# Designing a minibinder against a sand fly dehydrogenase/reductase

How can a small protein satisfy a site that mixes greasy side chains, strand backbones in need of hydrogen bonds, and charges of both signs? That is the problem posed by dehydrogenase/reductase SDR family member 4 from Phlebotomus papatasi. All structures and binding effects here are computed, and none is measured.

Target sequence, possibly a single domain: MGLAIARRLGQEKAKVVVSSRNMDNVNKAVETLKKENIEVVGVKCHISNPEERTNLIQEAVKHFGGIDILMINAGVNPYVGNMIDCPESAWDKAFDVNVKGPFLLTKEVIPLMKKRGGGSMLFMSTVAVYKDAVGLGLYASSKISLLRLTKHLAMELAQDNIRVNCVAPGAIDTTFISEVNRIN

Starting binder, 64 residues: MEIKIDDNMHVLVHDTKENKLKLFQQDPDGKTRLVFEIDDPTEEDIIEVILYLLRRPGIVIIIT

Folding the sequences together gives this model.
């Protein structure tokens, strides 16, 4: 999803910053986009790391001079099962990565968008916030907050010509959840 | 020219079990309106709606 969006925006002459917590994935994405004659830089960033969030923003400004679009596709599903059995560490990880990090990143980006006369932000939630999926209670609880953040940020920032929207993908099928659980 | 776009507070839902792509708009009073839906959406349909929601020329950050 993210690489496809980066490609399409780059084909429309957007200057692209791709970021992920895994530098190998960043390097692969940059190599792919550069071969397609897209202006791109890659930055390693774990969204829950404040220094890495600040560095991501600084690199975007250094290379391209600003930020107009922010798409936050980061997320983790660290525990599948009954919520009463959820370890505290999985709870902390889900909220740090899925909620707190995304919000704090937007907080850093908003002044830069204001300076440029507006912007566009997109959060990635999940269809599991609308449909009951067995064992996804922690994940859905973290991701549902993004719907509320979208609404309130959009209302607060409308006067600044900053739009805020959300996507709830149905990419969480039973096979995907099983693969994530095997790795954990 | 200033273009005022009522493209704020949207939620795009891809329901793979129903195989539908639905765009909702949340209004400030808490009501949610179905703007459109697409049966049997392709990956390209999903990308096009996301691009529509994002649309602004310039500099983009995508973090995964």
């Amino acid at each position: 999803m993210g690489l496809a969006i980066a490609r399409r925006l780059g084909q429309e002459k957007a200057k692209v910053v791709v970021s992920s917590r895994n530098m190998d994935n960043v390097n692969k994405a940059v190599e792919t986009l550069k071969k397609e004659n897209i202006e791109v830089v890659g930055v390693k960033c774990h969204i829950s790391n404040p220094e890495e969030r600040t560095n991501l923003i600084q690199e975007a400004v250094k290379h391209f001079g600003g930020i107009d679009i922010l798409m936050i596709n980061a997320g983790v599903n660290p525990y599948v099962g009954n919520m009463i059995d959820c370890p505290e560490s999985a709870w902390d990880k889900a909220f740090d990565v899925n909620v707190k990090g995304p919000f704090l990143l937007t907080k850093e980006v908003i002044p830069l968008m204001k300076k440029r006369g507006g912007g566009s932000m997109l959060f990635m939630s999940t269809v599991a916030v609308y449909k009951d999926a067995v064992g996804l209670g922690l994940y859905a609880s973290s991701k549902i907050s993004l719907l509320r953040l979208t609404k309130h940020l959009a209302m607060e920032l409308a006067q600044d010509n900053i739009r805020v929207n959300c996507v709830a993908p149905g990419a969480i099928d039973t096979t995907f959840i099983s693969e994530v659980n095997r790795i954990n | 020219m200033e273009i005022k776009i009522d493209d704020n507070m949207h939620v795009l839902v891809h329901d793979t079990k129903e195989n539908k792509l639905k765009l909702f708009q949340q209004d400030p009073d808490g009501k949610t309106r179905l703007v459109f839906e697409i049966d049997d959406p392709t990956e390209e349909d999903i990308i096009e709606v996301i691009l529509y929601l994002l649309r602004r020329p310039g500099i983009v950050i995508i973090i995964t």

The binder pairs its first strand with the target around Cys166, lays a helix against the target's Ile5 and Arg8, and runs its last strand between the target strands carrying Val17 and Met71. Each step changes the running best, initially this starting design.

## 1. P57M

Which binds more strongly, P57M or the running best?

Prediction: The running best.

In the loop before the binder's last strand, proline and methionine both merely graze the target. Farther along, binder Ile63 loses its packing against target Ser19, Cys45 and Ile47. Proline's rigid ring may help position that strand.

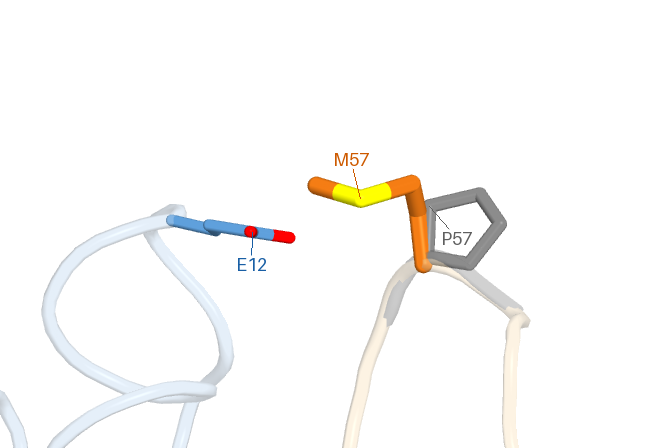
P57M near target Glu12, with the old side chain gray, the new one orange and target residues blue. The close-ups each come from a single predicted structure, whose polar contacts are dashed; the text counts only contacts that most of the models share.

## 2. L53A

Is L53A an upgrade?

Prediction: No, a downgrade.

Leu53, in the binder's helix, rests against target Asn165 and hydrogen-bonds through its backbone to target Ser120 and Arg163. With alanine, the binder cannot be placed reliably. A methyl group is probably too small to support this junction.

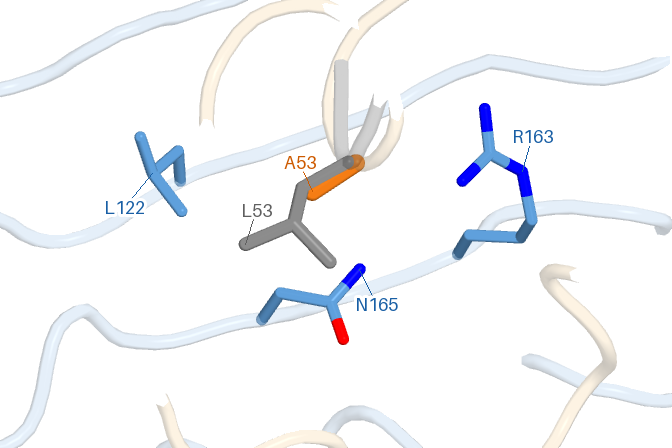
L53A with target Leu122, Arg163 and Asn165.

## 3. V11M + I59Y + I62W

Would we regret ordering V11M + I59Y + I62W?

Prediction: Probably; binding gets worse.

In the binder's strands, Val11 meets target Leu147, Ile59 meets Phe64 and Ile67, and Ile62 meets Ile5 and Met71. All three replacements are larger, and no trustworthy pose emerges. Crowding is plausible, but we cannot single out a culprit.

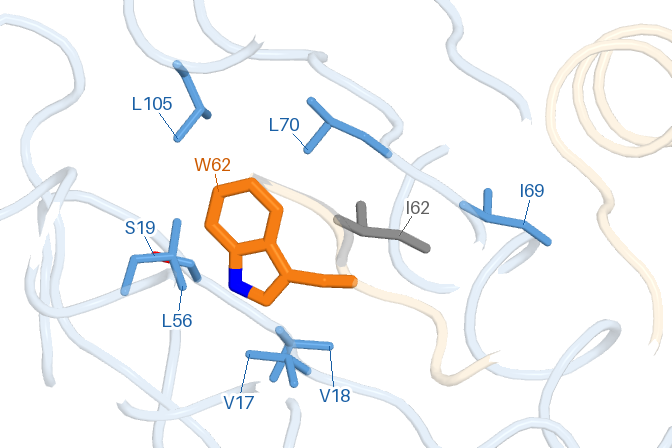
I62W laid onto the earlier pose, with target Val17, Ser19, Ile69 and Leu70.

## 4. D7E + L53E + I59N

What is the likely effect of D7E + L53E + I59N?

Prediction: A loss in binding.

The binder shifts. Its loop residue 7 loses a backbone hydrogen bond to target Asn165, and Glu53 no longer packs there. Asn59 gives up isoleucine's packing and trades backbone pairing with target Asp68 and Ile69 for Lys15. Polar groups may be poor substitutes at these two hydrophobic positions.

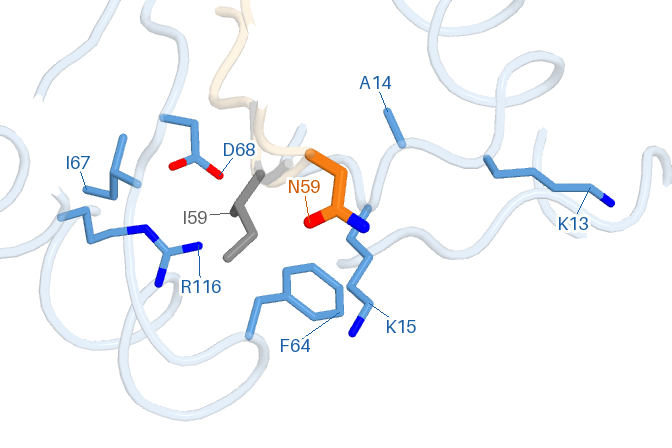
I59N with target Lys15, Phe64, Ile67 and Asp68.

## 5. V60A

What binding outcome should we expect from V60A?

Prediction: An improvement on the running best.

In the binder's last strand, alanine keeps the backbone bonds to target Lys15 and Val17 and still touches Ile69, but loses valine's contacts with Leu9 and Val16. Binder Met1 also reaches target Gln159. These contacts do not readily explain the gain; perhaps a smaller side chain lets the strand settle. V60A is carried forward.

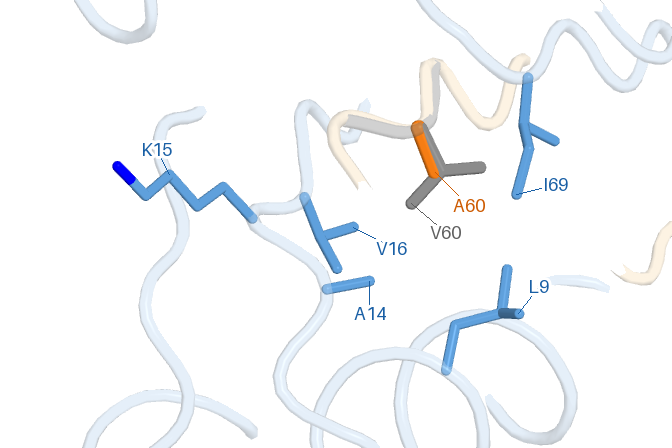
V60A with target Leu9, Lys15, Val16 and Ile69.

## 6. M9Y + F24V + L51E

Does M9Y + F24V + L51E hurt binding?

Prediction: Yes, it hurts.

Binder Tyr9, in a loop, keeps methionine's contacts with target Lys151 and Ala154 but loses Met155. Val24, in the second strand, loses phenylalanine's contact with target Ile177. In the helix, Glu51 abandons target Ile5 and Leu9 and brings negative charge near Glu12. Lost packing and repulsion could both contribute.

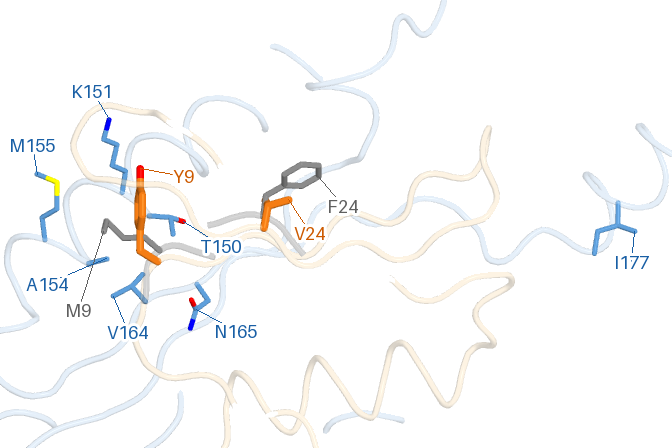
M9Y and F24V with target Lys151, Ala154, Met155 and Ile177.

## 7. K31S + I59T + I61V

How does K31S + I59T + I61V rank against the running best?

Prediction: They look equivalent.

Position 31, in the binder's third strand, hardly meets the target either way. Thr59 still touches target Phe64, Val61 keeps most of isoleucine's packing, and both preserve their backbone pairing. Like isoleucine, both branch at the beta carbon, a shape that suits strands. The running best stays.

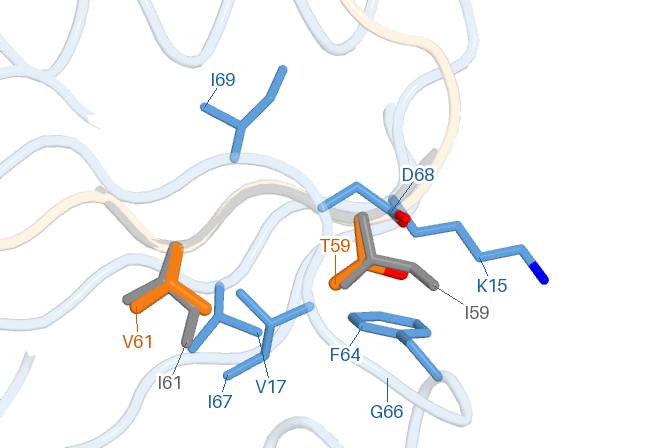
I61V and I59T with target Val17, Phe64, Ile67 and Asp68.

## 8. L53M

Would L53M be an upgrade?

Prediction: No, more of a sidegrade.

In the running best, binder Leu53 touches target Leu122 as well as Asn165. Methionine loses Leu122 and the backbone bond to Ser120, but keeps Asn165 and the bond to Arg163. Unlike alanine, it seems to supply enough hydrophobic bulk. Leucine stays.

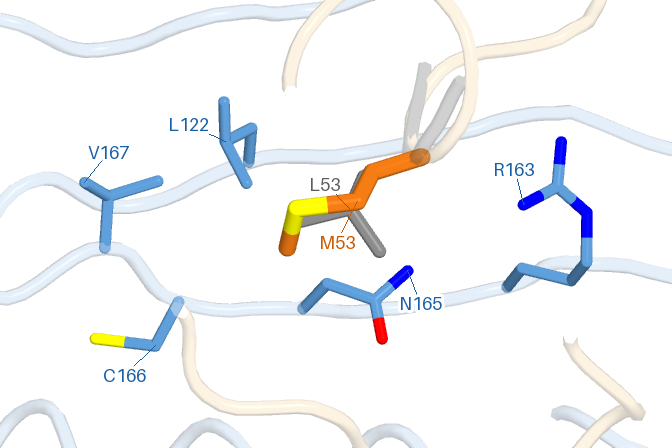
L53M with target Leu122, Arg163 and Asn165.

## 9. H14N + Q26E + Y52Q

Is H14N + Q26E + Y52Q an order we would regret?

Prediction: No, it improves binding.

In the running best, binder His14 only skims the target; Asn14 pairs its backbone with target Ala168 and Gly170 and packs against Pro169. On the second strand, Glu26 turns glutamine's glancing contact into salt bridges with target Arg148 and Lys151. Helix position 52 stays peripheral. Complementary charge is an attractive explanation, though not isolated here. All three changes are kept.

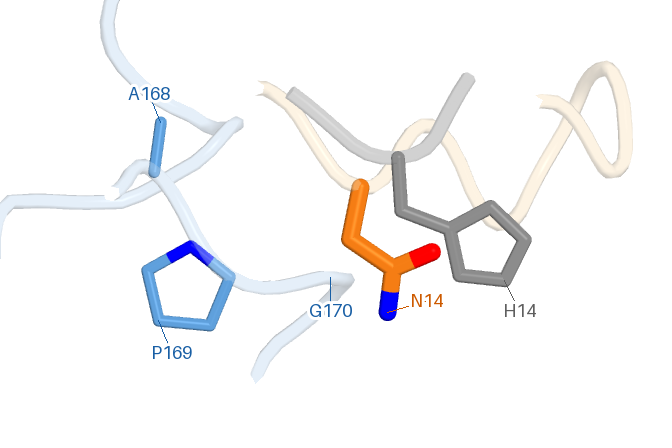
H14N with target Ala168, Pro169 and Gly170.

## 10. V13I + E48M + I59N

What is V13I + E48M + I59N likely to do?

Prediction: Weaken binding.

In the binder's first strand, Ile13 keeps target Tyr130 but loses Ala168. In the helix, neutral Met48 cannot make glutamate's salt bridge to target Arg8. Asn59 again loses its packing, and binder Ala60 takes over the pairing with target Asp68 and Ile69, suggesting that the strand slips by a residue.

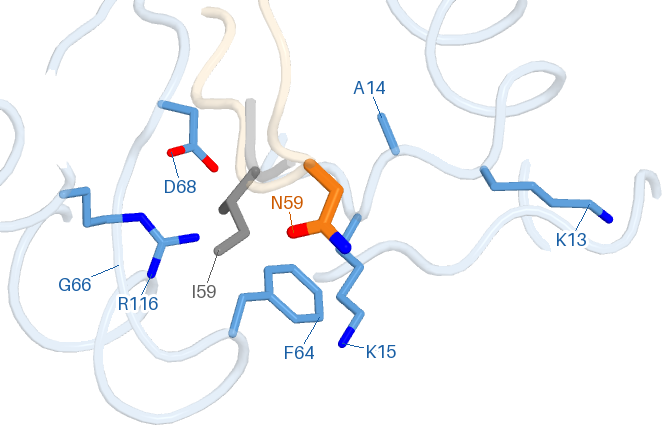
I59N with target Lys15, Phe64, Gly66 and Asp68.

## 11. D7N + M9F + L51I

How should D7N + M9F + L51I fare against the running best?

Prediction: Binding likely improves.

Binder Phe9 keeps methionine's contacts with target Leu147, Thr150 and Lys151, and adds Ala154, Val164, Asn165 and Cys166. Asn7 settles against target Arg163, which aspartate only brushed, while Ile51 preserves leucine's partners. The ring's broad surface may drive the gain, though the tyrosine variant in step 6 fared worse with different companion changes. All three are carried forward.

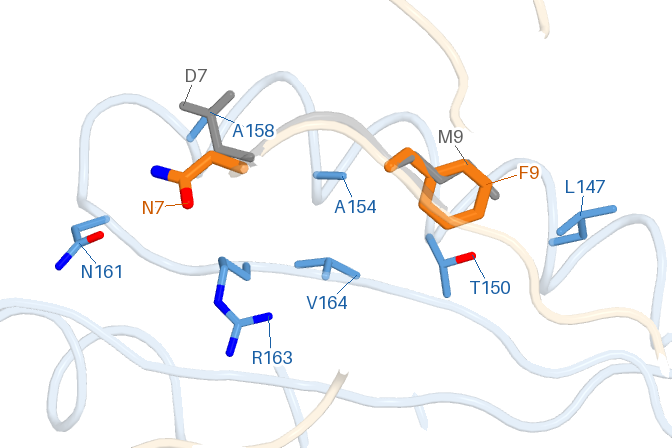
M9F and D7N with target Leu147, Thr150, Ala154 and Arg163.

## 12. P57K

Does P57K harm binding?

Prediction: Yes, binding suffers.

Binder Lys57, like proline, only brushes target Asp68, and it forms no salt bridge. The contacts do not explain the loss. Since methionine also fares worse here, proline's restraint on the loop may be what counts.

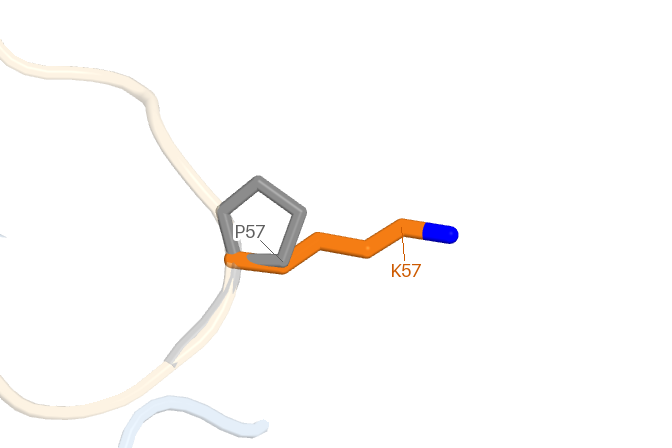
P57K, with no target residue close enough to draw.

## 13. E2K + V11I + T16P

Which is the stronger binder, E2K + V11I + T16P or the running best?

Prediction: Neither; they look alike.

Binder position 2 makes no lasting contact with either charge. Ile11 adds target Leu147 and Ala168 to valine's Tyr130 and Cys166, while binder Val13 loses Tyr130. In the following loop, Pro16 lacks threonine's hydrogen bond to target Ala171. Gains and losses may cancel, and nothing is kept.

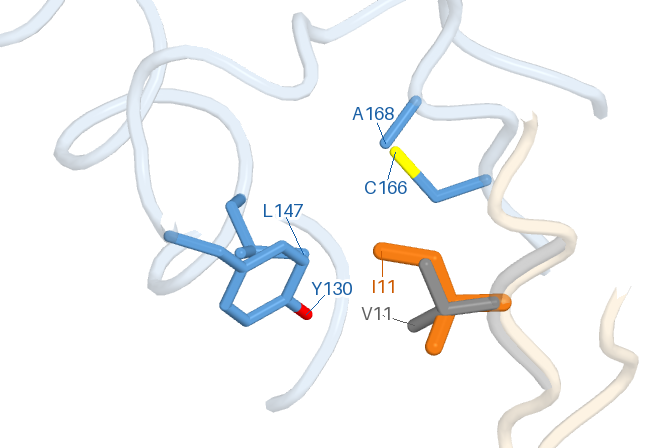
V11I with target Tyr130, Leu147, Cys166 and Ala168.

## 14. D15G + E48L + I59A

Does D15G + E48L + I59A upgrade the design?

Prediction: No, it is a downgrade.

Removing the binder's acids at 15, in the first strand, and 48 removes salt bridges to target Lys131 and Arg8. Ala59 loses isoleucine's packing and pairs with target Lys15 instead of Asp68 and Ile69. Any of these could cost binding.

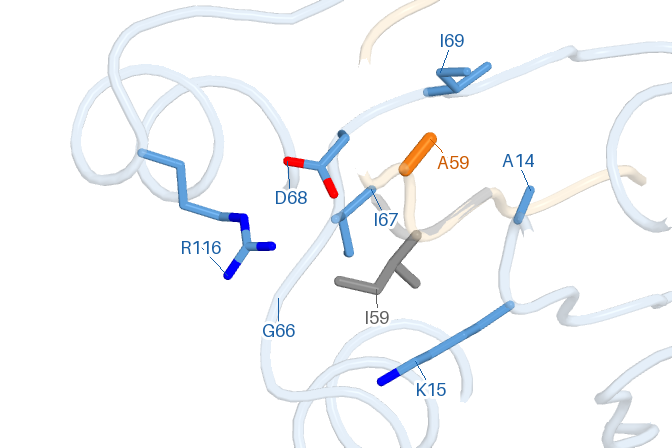
I59A with target Lys15, Ile67, Asp68 and Ile69.

## 15. N14H

Would we regret ordering N14H?

Prediction: Not really; binding is unchanged.

Restored at binder position 14, histidine keeps the backbone bonds to target Ala168 and Gly170, packing against Ile172 instead of Pro169. Either side chain therefore seems to serve, which points toward Glu26 as the source of step 9's gain without proving it. Asparagine stays.

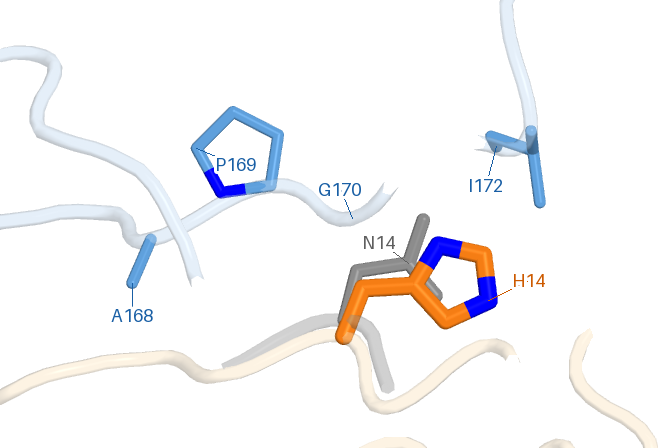
N14H with target Ala168, Pro169, Gly170 and Ile172.

## 16. E44R + L53M + I61L

What effect is likely from E44R + L53M + I61L?

Prediction: No real change.

In the binder's helix, Arg44 loses glutamate's salt bridge to target Arg8, perhaps tolerably because Glu48 remains. Met53 again keeps target Asn165 and loses Leu122. Leu61 preserves the backbone pairing and touches target Val17, Leu56, Ile67 and Leu70, so beta branching seems optional there. The running best stands.

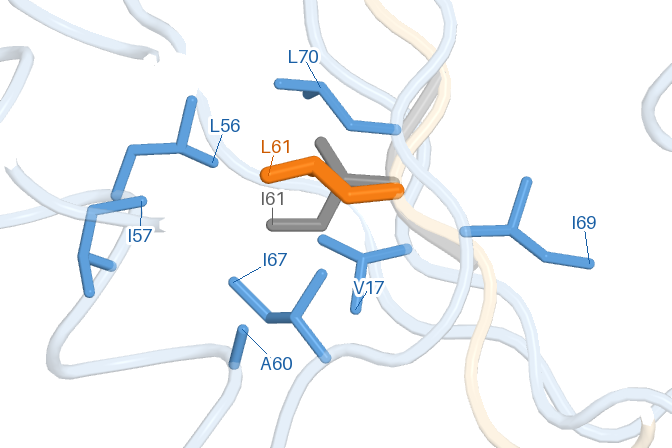
I61L with target Val17, Leu56, Ile67 and Leu70.

## 17. V11H + I59M + T64Q

What should we expect of V11H + I59M + T64Q?

Prediction: Impaired binding relative to the running best.

Binder His11 loses valine's contact with target Tyr130. Met59 leaves target Phe64 and Ile67 and pairs with Lys15. Terminal Gln64 gives up threonine's backbone pairing with target Ser19 for Met71, Asn73 and Ala74, formerly binder Ile63's partners. The strand appears to slip again, so hydrophobicity alone may not suffice at 59.

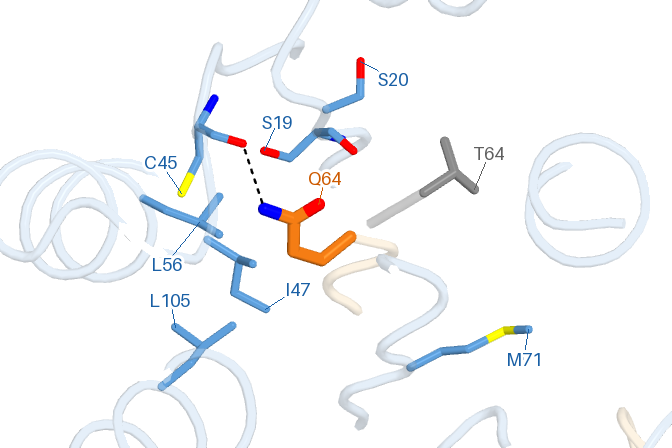
T64Q, with the old binder laid onto the new pose, near target Ser19, Cys45, Ile47 and Met71.

## 18. V11I

Does V11I hurt binding?

Prediction: No, binding is essentially unchanged.

On its own, binder Ile11 repeats the exchange in step 13: it gains target Leu147 and Ala168 while binder Val13 loses Tyr130. The extra carbon seems simply to redistribute packing, and valine stays.

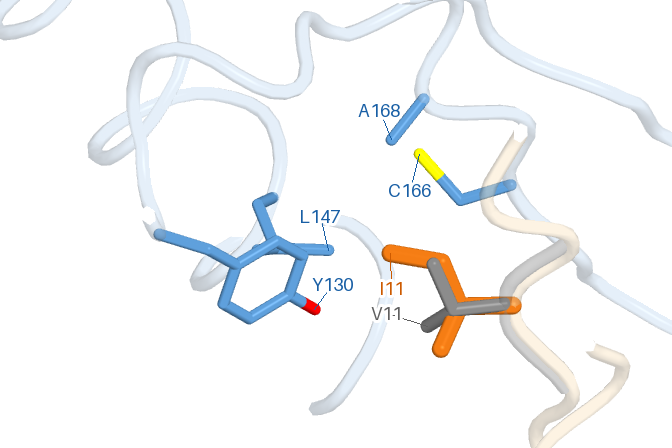
V11I beside target Tyr130, Leu147, Cys166 and Ala168.

## The resulting design

The best design comes from step 11 and carries D7N + M9F + H14N + Q26E + L51I + Y52Q + V60A. Its modelled interface is confident, and it is predicted to bind far better than the start.

Final sequence: MEIKIDNNFHVLVNDTKENKLKLFQEDPDGKTRLVFEIDDPTEEDIIEVIIQLLRRPGIAIIIT

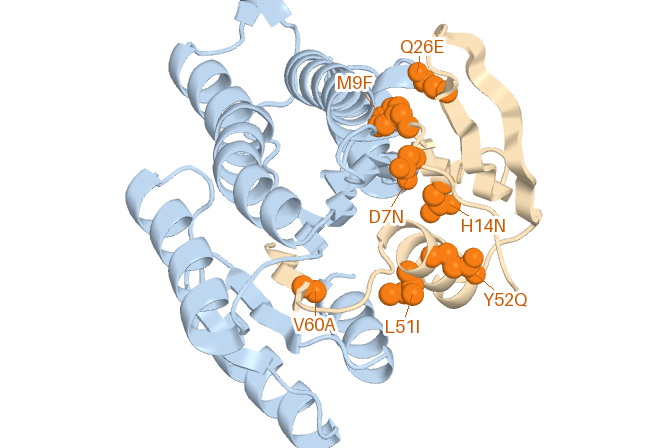
The final complex, with the target pale blue, the binder pale orange and side chains that differ from the start as orange spheres.

## What does this target want?

The predictions favor strand pairing in two places: binder residues 10 to 14 along target Cys166 to Gly170, and residues 58 to 64 between the Val17 and Met71 strands. In that second stretch they favor alanine over valine at 60, and medium aliphatic side chains at 61 to 63. Position 59 seems to need beta branching, from isoleucine or threonine, although it is only ever changed alongside other positions. Proline is preferred at 57, despite making little contact.

Elsewhere on the binder, the predictions favor phenylalanine at 9, valine or isoleucine at 11, leucine or isoleucine at 51, and leucine or methionine at 53. Acids at 15, 26 and 48 complement the target's Lys131, Lys151 and Arg8, though none is tested alone.

The predictions argue against replacing Pro57 with methionine or lysine, or shrinking Leu53 to alanine. Less certainly, because the changes come in groups, they disfavor acids at 51 and 53, bulky aromatics at 59 and 62, and changes that shift the last strand out of register.